# Mutating a minibinder against a Salinicoccus TetR regulator

The target is a TetR-family transcriptional regulator from Salinicoccus. The site is a mostly helical surface where methionines and alanines lie among charged side chains.

Target sequence: MTEQKNARPLLIESFKMLLPQYPFEKITVQMIAENAGVKRATFYNHFLDKYELFSVILEEELFQAIHTMMEADMERESLKMIFSYFEKNRDFYAQAFQVHGQNSFEAVLRDKMQLFYNKVYDKHGLNLDENLSALTQTVVEMYHASGLVYILEKWITEEPATPAGEVFEAYVYLISNSILDLTSDG

The binder has 68 residues and three helices.

Starting design: MTPEEFYRSLSRLFGLDDDDVSPAEVEAFVDLIEKLWNGELTEEDKEQLRREFEKMMAIYEERRRRRR

Co-folded model of the target and the binder:
Amino acid sequence: MTEQKNARPLLIESFKMLLPQYPFEKITVQMIAENAGVKRATFYNHFLDKYELFSVILEEELFQAIHTMMEADMERESLKMIFSYFEKNRDFYAQAFQVHGQNSFEAVLRDKMQLFYNKVYDKHGLNLDENLSALTQTVVEMYHASGLVYILEKWITEEPATPAGEVFEAYVYLISNSILDLTSDG
Amino acid sequence: MTPEEFYRSLSRLFGLDDDDVSPAEVEAFVDLIEKLWNGELTEEDKEQLRREFEKMMAIYEERRRRRR
Repeated sequence: MTEQKNARPLLIESFKMLLPQYPFEKITVQMIAENAGVKRATFYNHFLDKYELFSVILEEELFQAIHTMMEADMERESLKMIFSYFEKNRDFYAQAFQVHGQNSFEAVLRDKMQLFYNKVYDKHGLNLDENLSALTQTVVEMYHASGLVYILEKWITEEPATPAGEVFEAYVYLISNSILDLTSDG
Repeated sequence: MTPEEFYRSLSRLFGLDDDDVSPAEVEAFVDLIEKLWNGELTEEDKEQLRREFEKMMAIYEERRRRRR
């Protein structure tokens, strides 16, 4: 009798169980492996370190779906799905946002969001003033990615009662209007 | 990853139960994803795919409202 056991999903699920219970800095690779029922060496067969797990989880649980929806011209639906995903996984991501420093969760998420905007702009074109040399496509991508990450972090960590759909609409409204459009001096 | 694996990922994301989508509907969705990845998705197929995503999202949203 042959049993195939894929340790990778077990390790991911182990980390997802541990993060809400312990400060990230206290979660060791050994703890993740033991909780998954595998050896520490098995972890390193799949991942470089525990920080990589954030990128892996985001990619597999959210960004693969986003990339597929984008291929089908579903940009608005993709953006809405981001908010629904974070709402569904609030307890995990509230703890993830507490991971600061060189390998912060914010930086990992921002890199993924920058790629999302890169695909939007590559597909539809970005009409930039050629005389504004400081305003490159990369700058625009990071500007919007940083703003989206800020909204997600604030919402997930500070405003738990607001439904995902409402936050999504507020975000779209914010990015669709200039600060001058939002002021009362109009 | 395969179209079936992609469906399972979405099912987890939207919190779908086995009763929310029939086996025939799952197979139809999987066929649309396969067409998409092979570059064979027609405009009619794209609209059907959009409806399926919106349906999944609507199921999720309805369940979140009931928990409030």

Helix 1 lies against the target's Ala65, Thr68, Met81 and Tyr85, helix 2 meets it near Ala72, and helix 3 runs from target Asp73 to Lys88. All structures and binding outcomes here are computed predictions, with nothing measured experimentally.

## Round 1: Leu36Ser and Phe53Ala

Leu36Ser with Phe53Ala gives a poorer predicted binder than the starting design. Leu36, in helix 2, rests on target Thr68, Glu71 and Ala72, whereas serine offers only a hydrogen bond to the Thr68 backbone. Phe53, in helix 3, covers target Met69 and Met74, while alanine hardly reaches Met74. Lost nonpolar packing is the likely cost, though the two mutations cannot be separated.

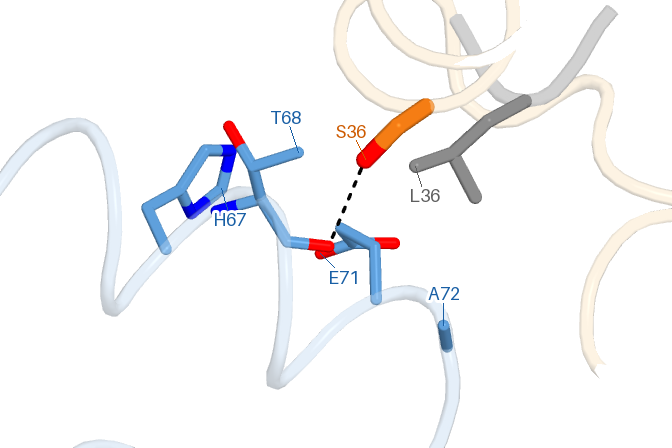
Leu36Ser, with the old side chain in gray, the new one in orange, and target His67, Thr68, Glu71 and Ala72 in blue. These views use one predicted model apiece and draw its polar contacts as dashes; the text goes by what most predictions agree on, which may be fewer bonds.

## Round 2: Ser9Arg

Ser9Arg is predicted to be neutral, so the starting design stays. Ser9, in helix 1, only grazes target Glu60 and Glu61. Arginine might be expected to pair with those acids, but it hydrogen-bonds to target Gln64 instead, perhaps gaining little over a bond to water.

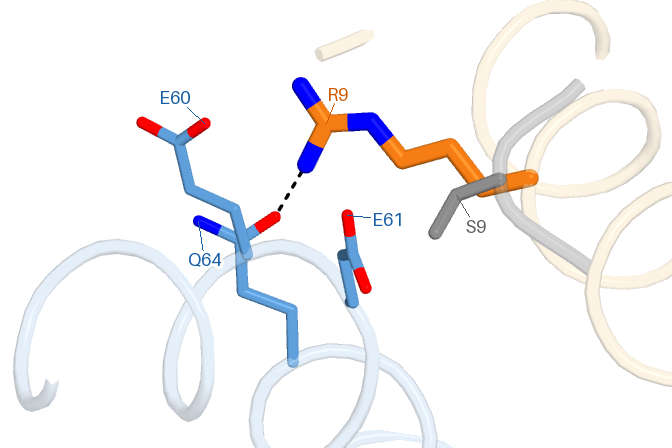
Ser9Arg beside target Glu60, Glu61 and Gln64.

## Round 3: Arg50Glu and Arg68Gln

Together, Arg50Glu and Arg68Gln come out behind in the prediction. Position 50, in helix 3, still lies against target Met74, but its salt bridge to target Glu77 becomes a probably repulsive meeting of negative charges. At the binder's C-terminus, glutamine gives up Arg68's hydrogen bond to the backbone of target Ala161 and its contact with Pro163.

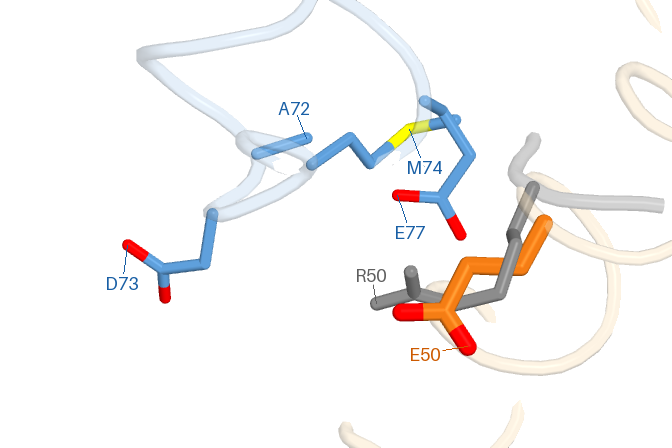
Arg50Glu with target Ala72, Asp73, Met74 and Glu77.

## Round 4: Phe6Met and Phe14Leu

Phe6Met and Phe14Leu, both in helix 1, make a better predicted binder, which becomes the best design so far. Met6 keeps the ring's contacts with target Ala65 and Thr68, while Leu14 leaves target Met81 and just brushes Lys88. Nearby, binder Leu10 now meets target Ala65 and Met81, and binder Leu13 reaches target Leu62. Removing the rigid rings may let the helix settle more snugly.

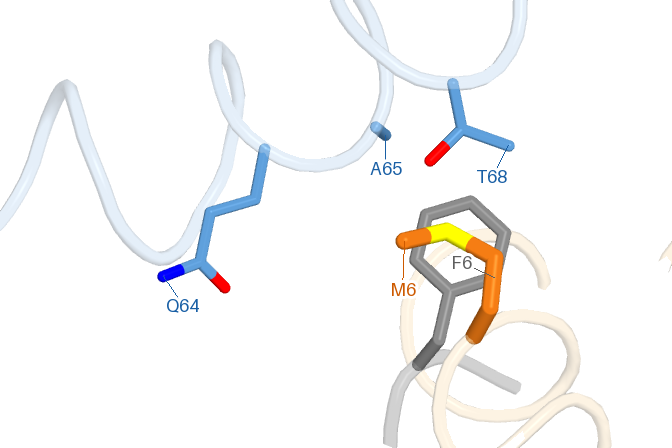
Phe6Met against target Gln64, Ala65 and Thr68.

## Round 5: Met57Leu

Met57Leu is predicted to be deleterious and is dropped. Either side chain at this helix 3 position lies against target Lys80, so the local contacts do not explain the result. Farther away, binder Trp37 loses a hydrogen bond to target Glu71, which may reflect a small shift in the pose.

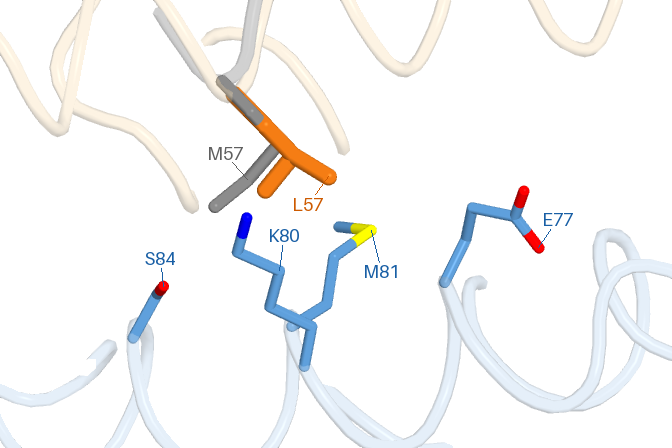
Met57Leu among target Glu77, Lys80, Met81 and Ser84.

## Round 6: Leu36His, Lys46Tyr and Glu61Trp

Leu36His, Lys46Tyr and Glu61Trp leave the design far behind in the prediction. The binder can no longer be placed reliably, so only the old contacts offer clues. Histidine brings a polar ring to where Leu36 fitted against target Thr68, Glu71 and Ala72. The helix 3 mutations remove the charges that paired binder Lys46 with target Asp73 and binder Glu61 with target Lys80. Any of these could contribute.

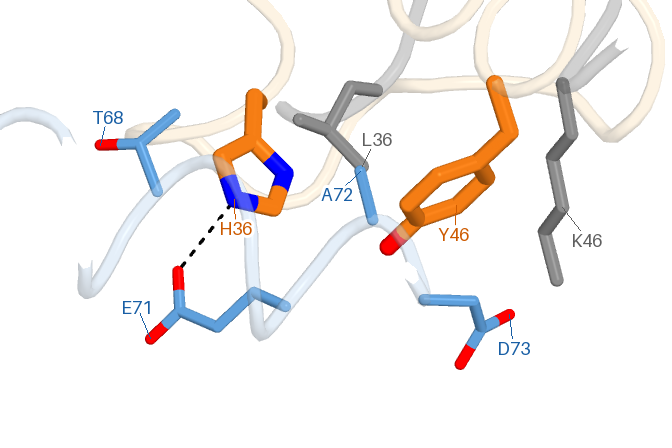
Leu36His and Lys46Tyr with target Thr68, Glu71, Ala72 and Asp73.

## Round 7: Leu10Lys, Leu49Trp and Arg50Ala

A much poorer predicted binder results from Leu10Lys, Leu49Trp and Arg50Ala, and its pose is uncertain. Lysine puts a charge where Leu10 covered the target's nonpolar Ala65 and Met81. In helix 3, tryptophan may be too large for Leu49's place on target Met74, and alanine cannot replace Arg50's salt bridge to target Glu77 or its hydrogen bond to the Asp73 backbone.

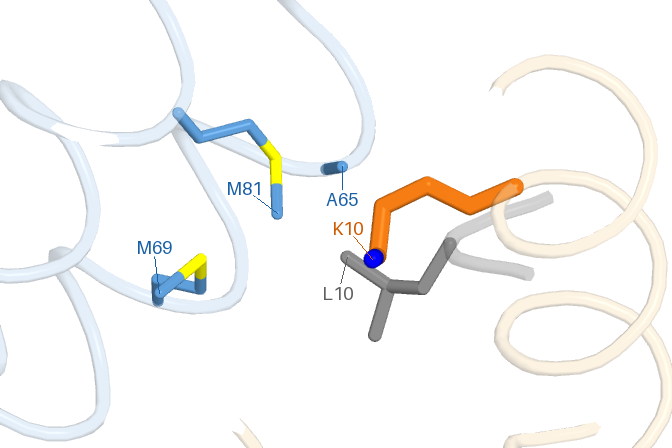
Leu10Lys with target Ala65, Met69 and Met81.

## Round 8: Leu13Lys, Phe53His and Tyr60Ala

Combining Leu13Lys, Phe53His and Tyr60Ala is predicted to be strongly deleterious, with no dependable placement of the binder. Leu13 had nestled against target Leu62, Met81 and Tyr85, and Phe53 against target Met69, Met74, Glu77 and Met81. These largely greasy surfaces probably suit polar replacements badly. Farther along helix 3, alanine lacks the reach and the hydroxyl of Tyr60, which hydrogen-bonded to target Glu87 and the Ser84 backbone.

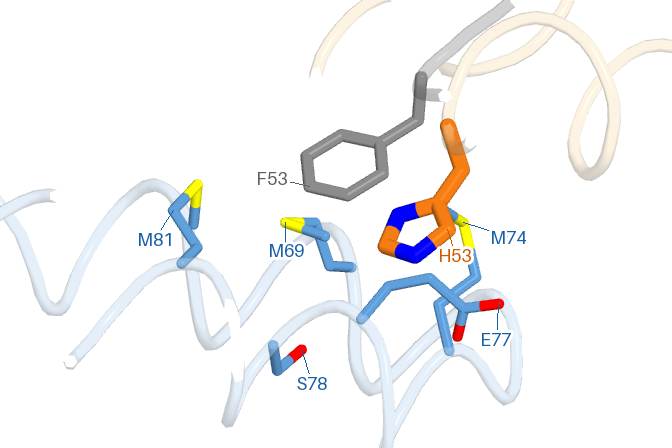
Phe53His, laid onto the earlier design's pose, with target Met69, Met74, Glu77, Ser78 and Met81.

## Round 9: Arg64Met

Arg64Met comes out ahead in the prediction and is carried forward. Near the end of helix 3, methionine still leans on target Glu87 but gives up the salt bridge to it. Elsewhere, a backbone hydrogen bond links binder Arg12 to target Lys88, and binder Met57 gains contact with target Met81. The ion pair may have been worth less than these adjustments.

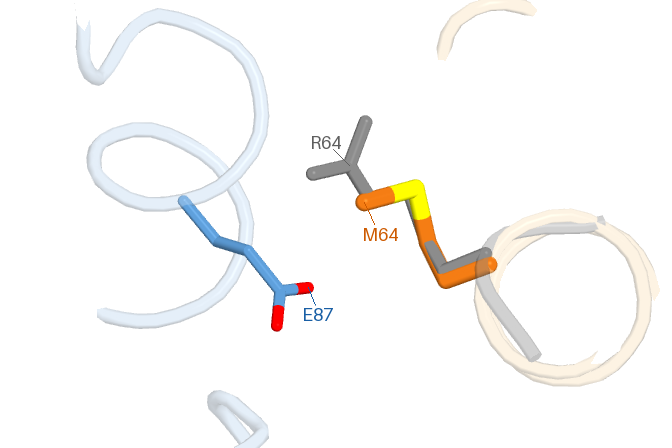
Arg64Met next to target Glu87.

## Round 10: Gly15Ala, Leu49Pro and Arg68Tyr

With Gly15Ala, Leu49Pro and Arg68Tyr, the design is a far poorer predicted binder. Position 15, in a loop, skims target Lys88 either way, and Tyr68 loses only marginal contacts. Pro49 lets go of target Met74 and, lacking a backbone NH, plausibly distorts helix 3. That would fit the nearby loss of binder Lys46's salt bridge to target Asp73 and binder Arg50's packing against target Glu77, although proline is not tested alone.

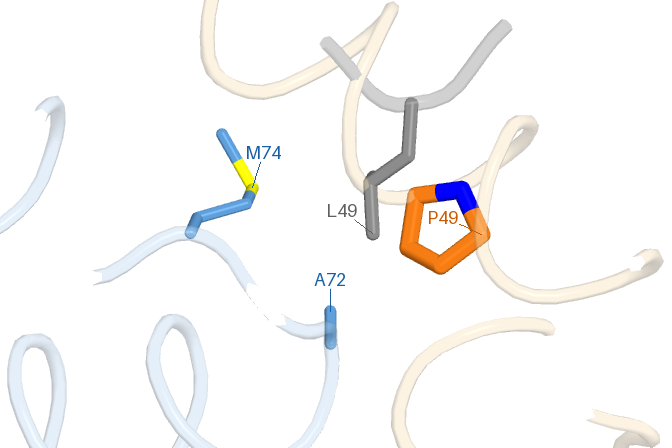
Leu49Pro near target Ala72 and Met74.

## Round 11: Met57Leu

Met57Leu, now in the design carrying Met64, again comes out behind in the prediction. Here methionine spans target Lys80, Met81 and Ser84, while leucine keeps only Lys80. The shorter, branched side chain may fit less well, though lost reach would not account for round 5.

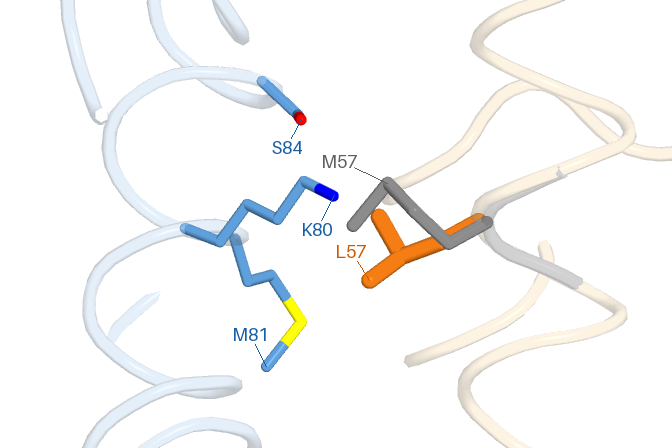
Met57Leu with target Lys80, Met81 and Ser84.

## Round 12: Ser9Thr, Leu10Ile and Leu13Ile

The helix 1 mutations Ser9Thr, Leu10Ile and Leu13Ile are predicted to be beneficial as a set and join the best design so far. Ile13 retains target Leu62, Met81 and Tyr85 and adds target Glu61, while binder Met6 picks up target Gln64. Thr9 and Ile10 touch the target only lightly, and the contacts gained in round 9 disappear. The beta-branched side chains may reseat the helix, but none can be credited individually.

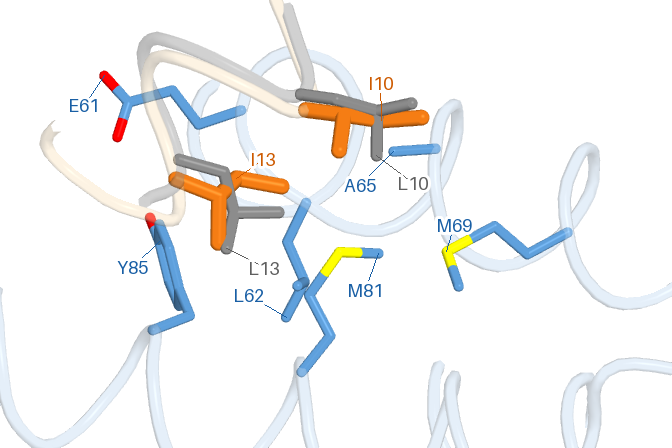
Leu13Ile and Leu10Ile with target Glu61, Leu62, Ala65, Met69, Met81 and Tyr85.

## Round 13: Met6Phe and Glu54Gln

Met6Phe plus Glu54Gln falls far behind in the prediction. Gln54, in helix 3, removes a negative charge near target Glu77, which ought to help. Phe6 trades target Gln64 for Met69, while binder Ile13 loses target Glu61 and binder Leu36 loses target Thr68. The ring may displace its neighbours at a cost that new contacts from binder Ile10 and Leu14 to target Met81 do not repay.

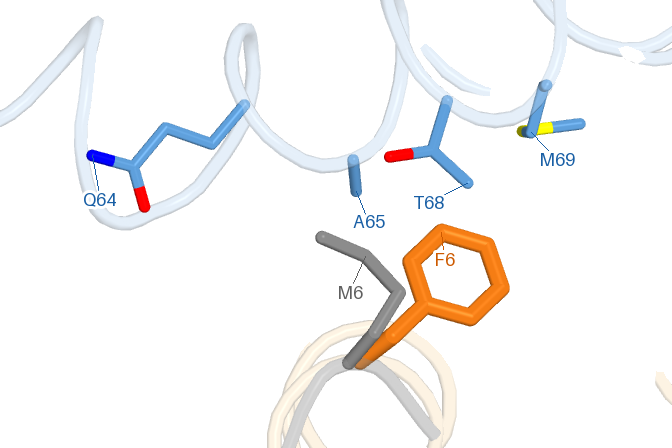
Met6Phe against target Gln64, Ala65, Thr68 and Met69.

## Round 14: Met6Trp, Tyr60Trp and Glu61Pro

Met6Trp, Tyr60Trp and Glu61Pro yield a much poorer predicted binder. Trp6 reaches target Met69 and hydrogen-bonds to Thr68 and the Ala65 backbone, but the end of helix 3 disengages. Trp60 has no lasting hold on target Ser84 or Glu87, Pro61 forfeits the salt bridge to target Lys80, and binder Met64 and Arg68 lose their packing. A proline-induced kink is plausible, though either tryptophan could also be responsible.

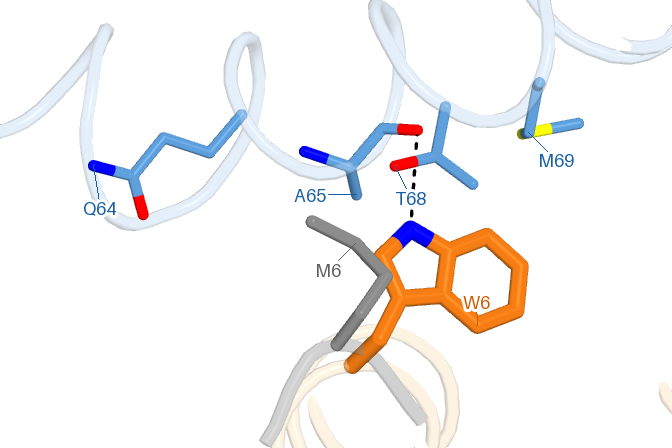
Met6Trp with target Gln64, Ala65, Thr68 and Met69.

## Round 15: Arg12Lys and Met57Leu

Arg12Lys with Met57Leu comes out about level in the prediction and is not kept. Lys12, in helix 1, only skims target Lys88, as arginine did. Leu57 stays against target Lys80, all that Met57 packs against in this design. Binder Ile10 gains target Met81 while binder Glu61 loses its salt bridge to target Lys80, and these changes may cancel.

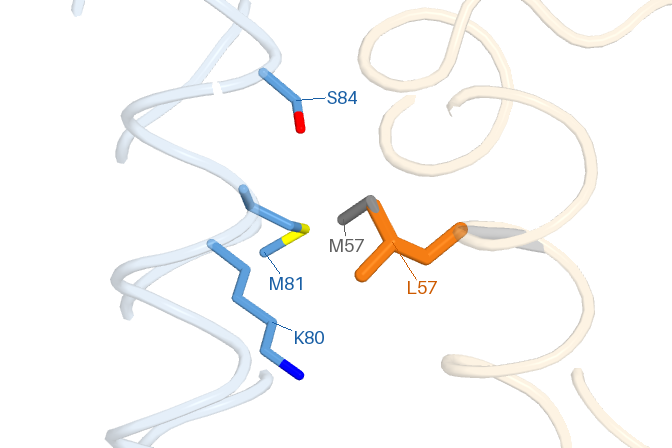
Met57Leu beside target Lys80, Met81 and Ser84.

## Round 16: Met6Phe and Met57Leu

Pairing Met6Phe with Met57Leu is predicted to be strongly deleterious. Phe6 again exchanges target Gln64 for Met69, with the same neighbouring gains and losses as in round 13. Leu57 holds on to target Lys80, but binder Glu61's salt bridge to that lysine is lost. The recurring pattern casts suspicion on the ring at position 6, without isolating it.

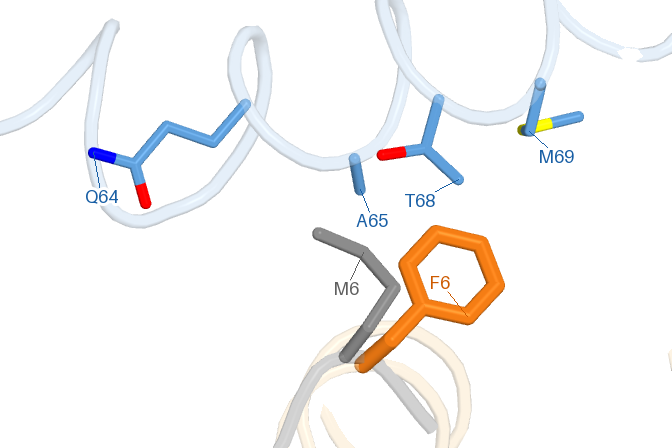
Met6Phe among target Gln64, Ala65, Thr68 and Met69.

## The final design

The best design overall comes from round 12 and carries Phe6Met, Ser9Thr, Leu10Ile, Leu13Ile, Phe14Leu and Arg64Met. It is a far better predicted binder than the start, with a confidently modelled interface.

Final sequence: MTPEEMYRTISRILGLDDDDVSPAEVEAFVDLIEKLWNGELTEEDKEQLRREFEKMMAIYEERMRRRR

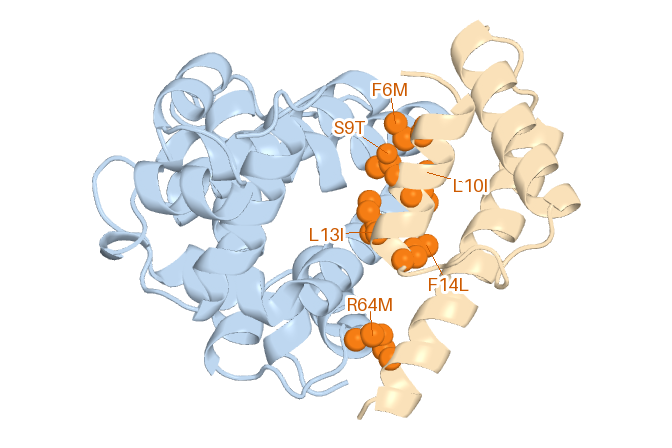
The final complex, with the target in pale blue, the binder in pale orange, and side chains that differ from the start as orange spheres.

## What this target wants from a binder

In helix 1, the predictions favor medium-sized, nonaromatic hydrophobic side chains: Met6 over target Gln64, Ala65 and Thr68, and Ile13 against target Leu62, Met81 and Tyr85, with aliphatic residues at binder positions 10 and 14. At the centre they favor keeping Leu36 on target Thr68 and Ala72, Leu49 on target Met74, and Phe53 across target Met69, Met74 and Met81.

Along helix 3, the favored designs pair binder Lys46, Arg50 and Glu61 with target Asp73, Glu77 and Lys80, respectively, and keep binder Tyr60 hydrogen-bonded to target Ser84 and Glu87. Single mutations favor methionine over arginine at position 64 and over leucine at 57, although Leu57 is tolerated in a later design alongside Lys12.

The predictions argue against aromatic rings at binder position 6, polar or small residues at the hydrophobic contacts, an acid at 50, and proline within helix 3. Each of these warnings is inferred from combined mutations, so the individual costs remain uncertain.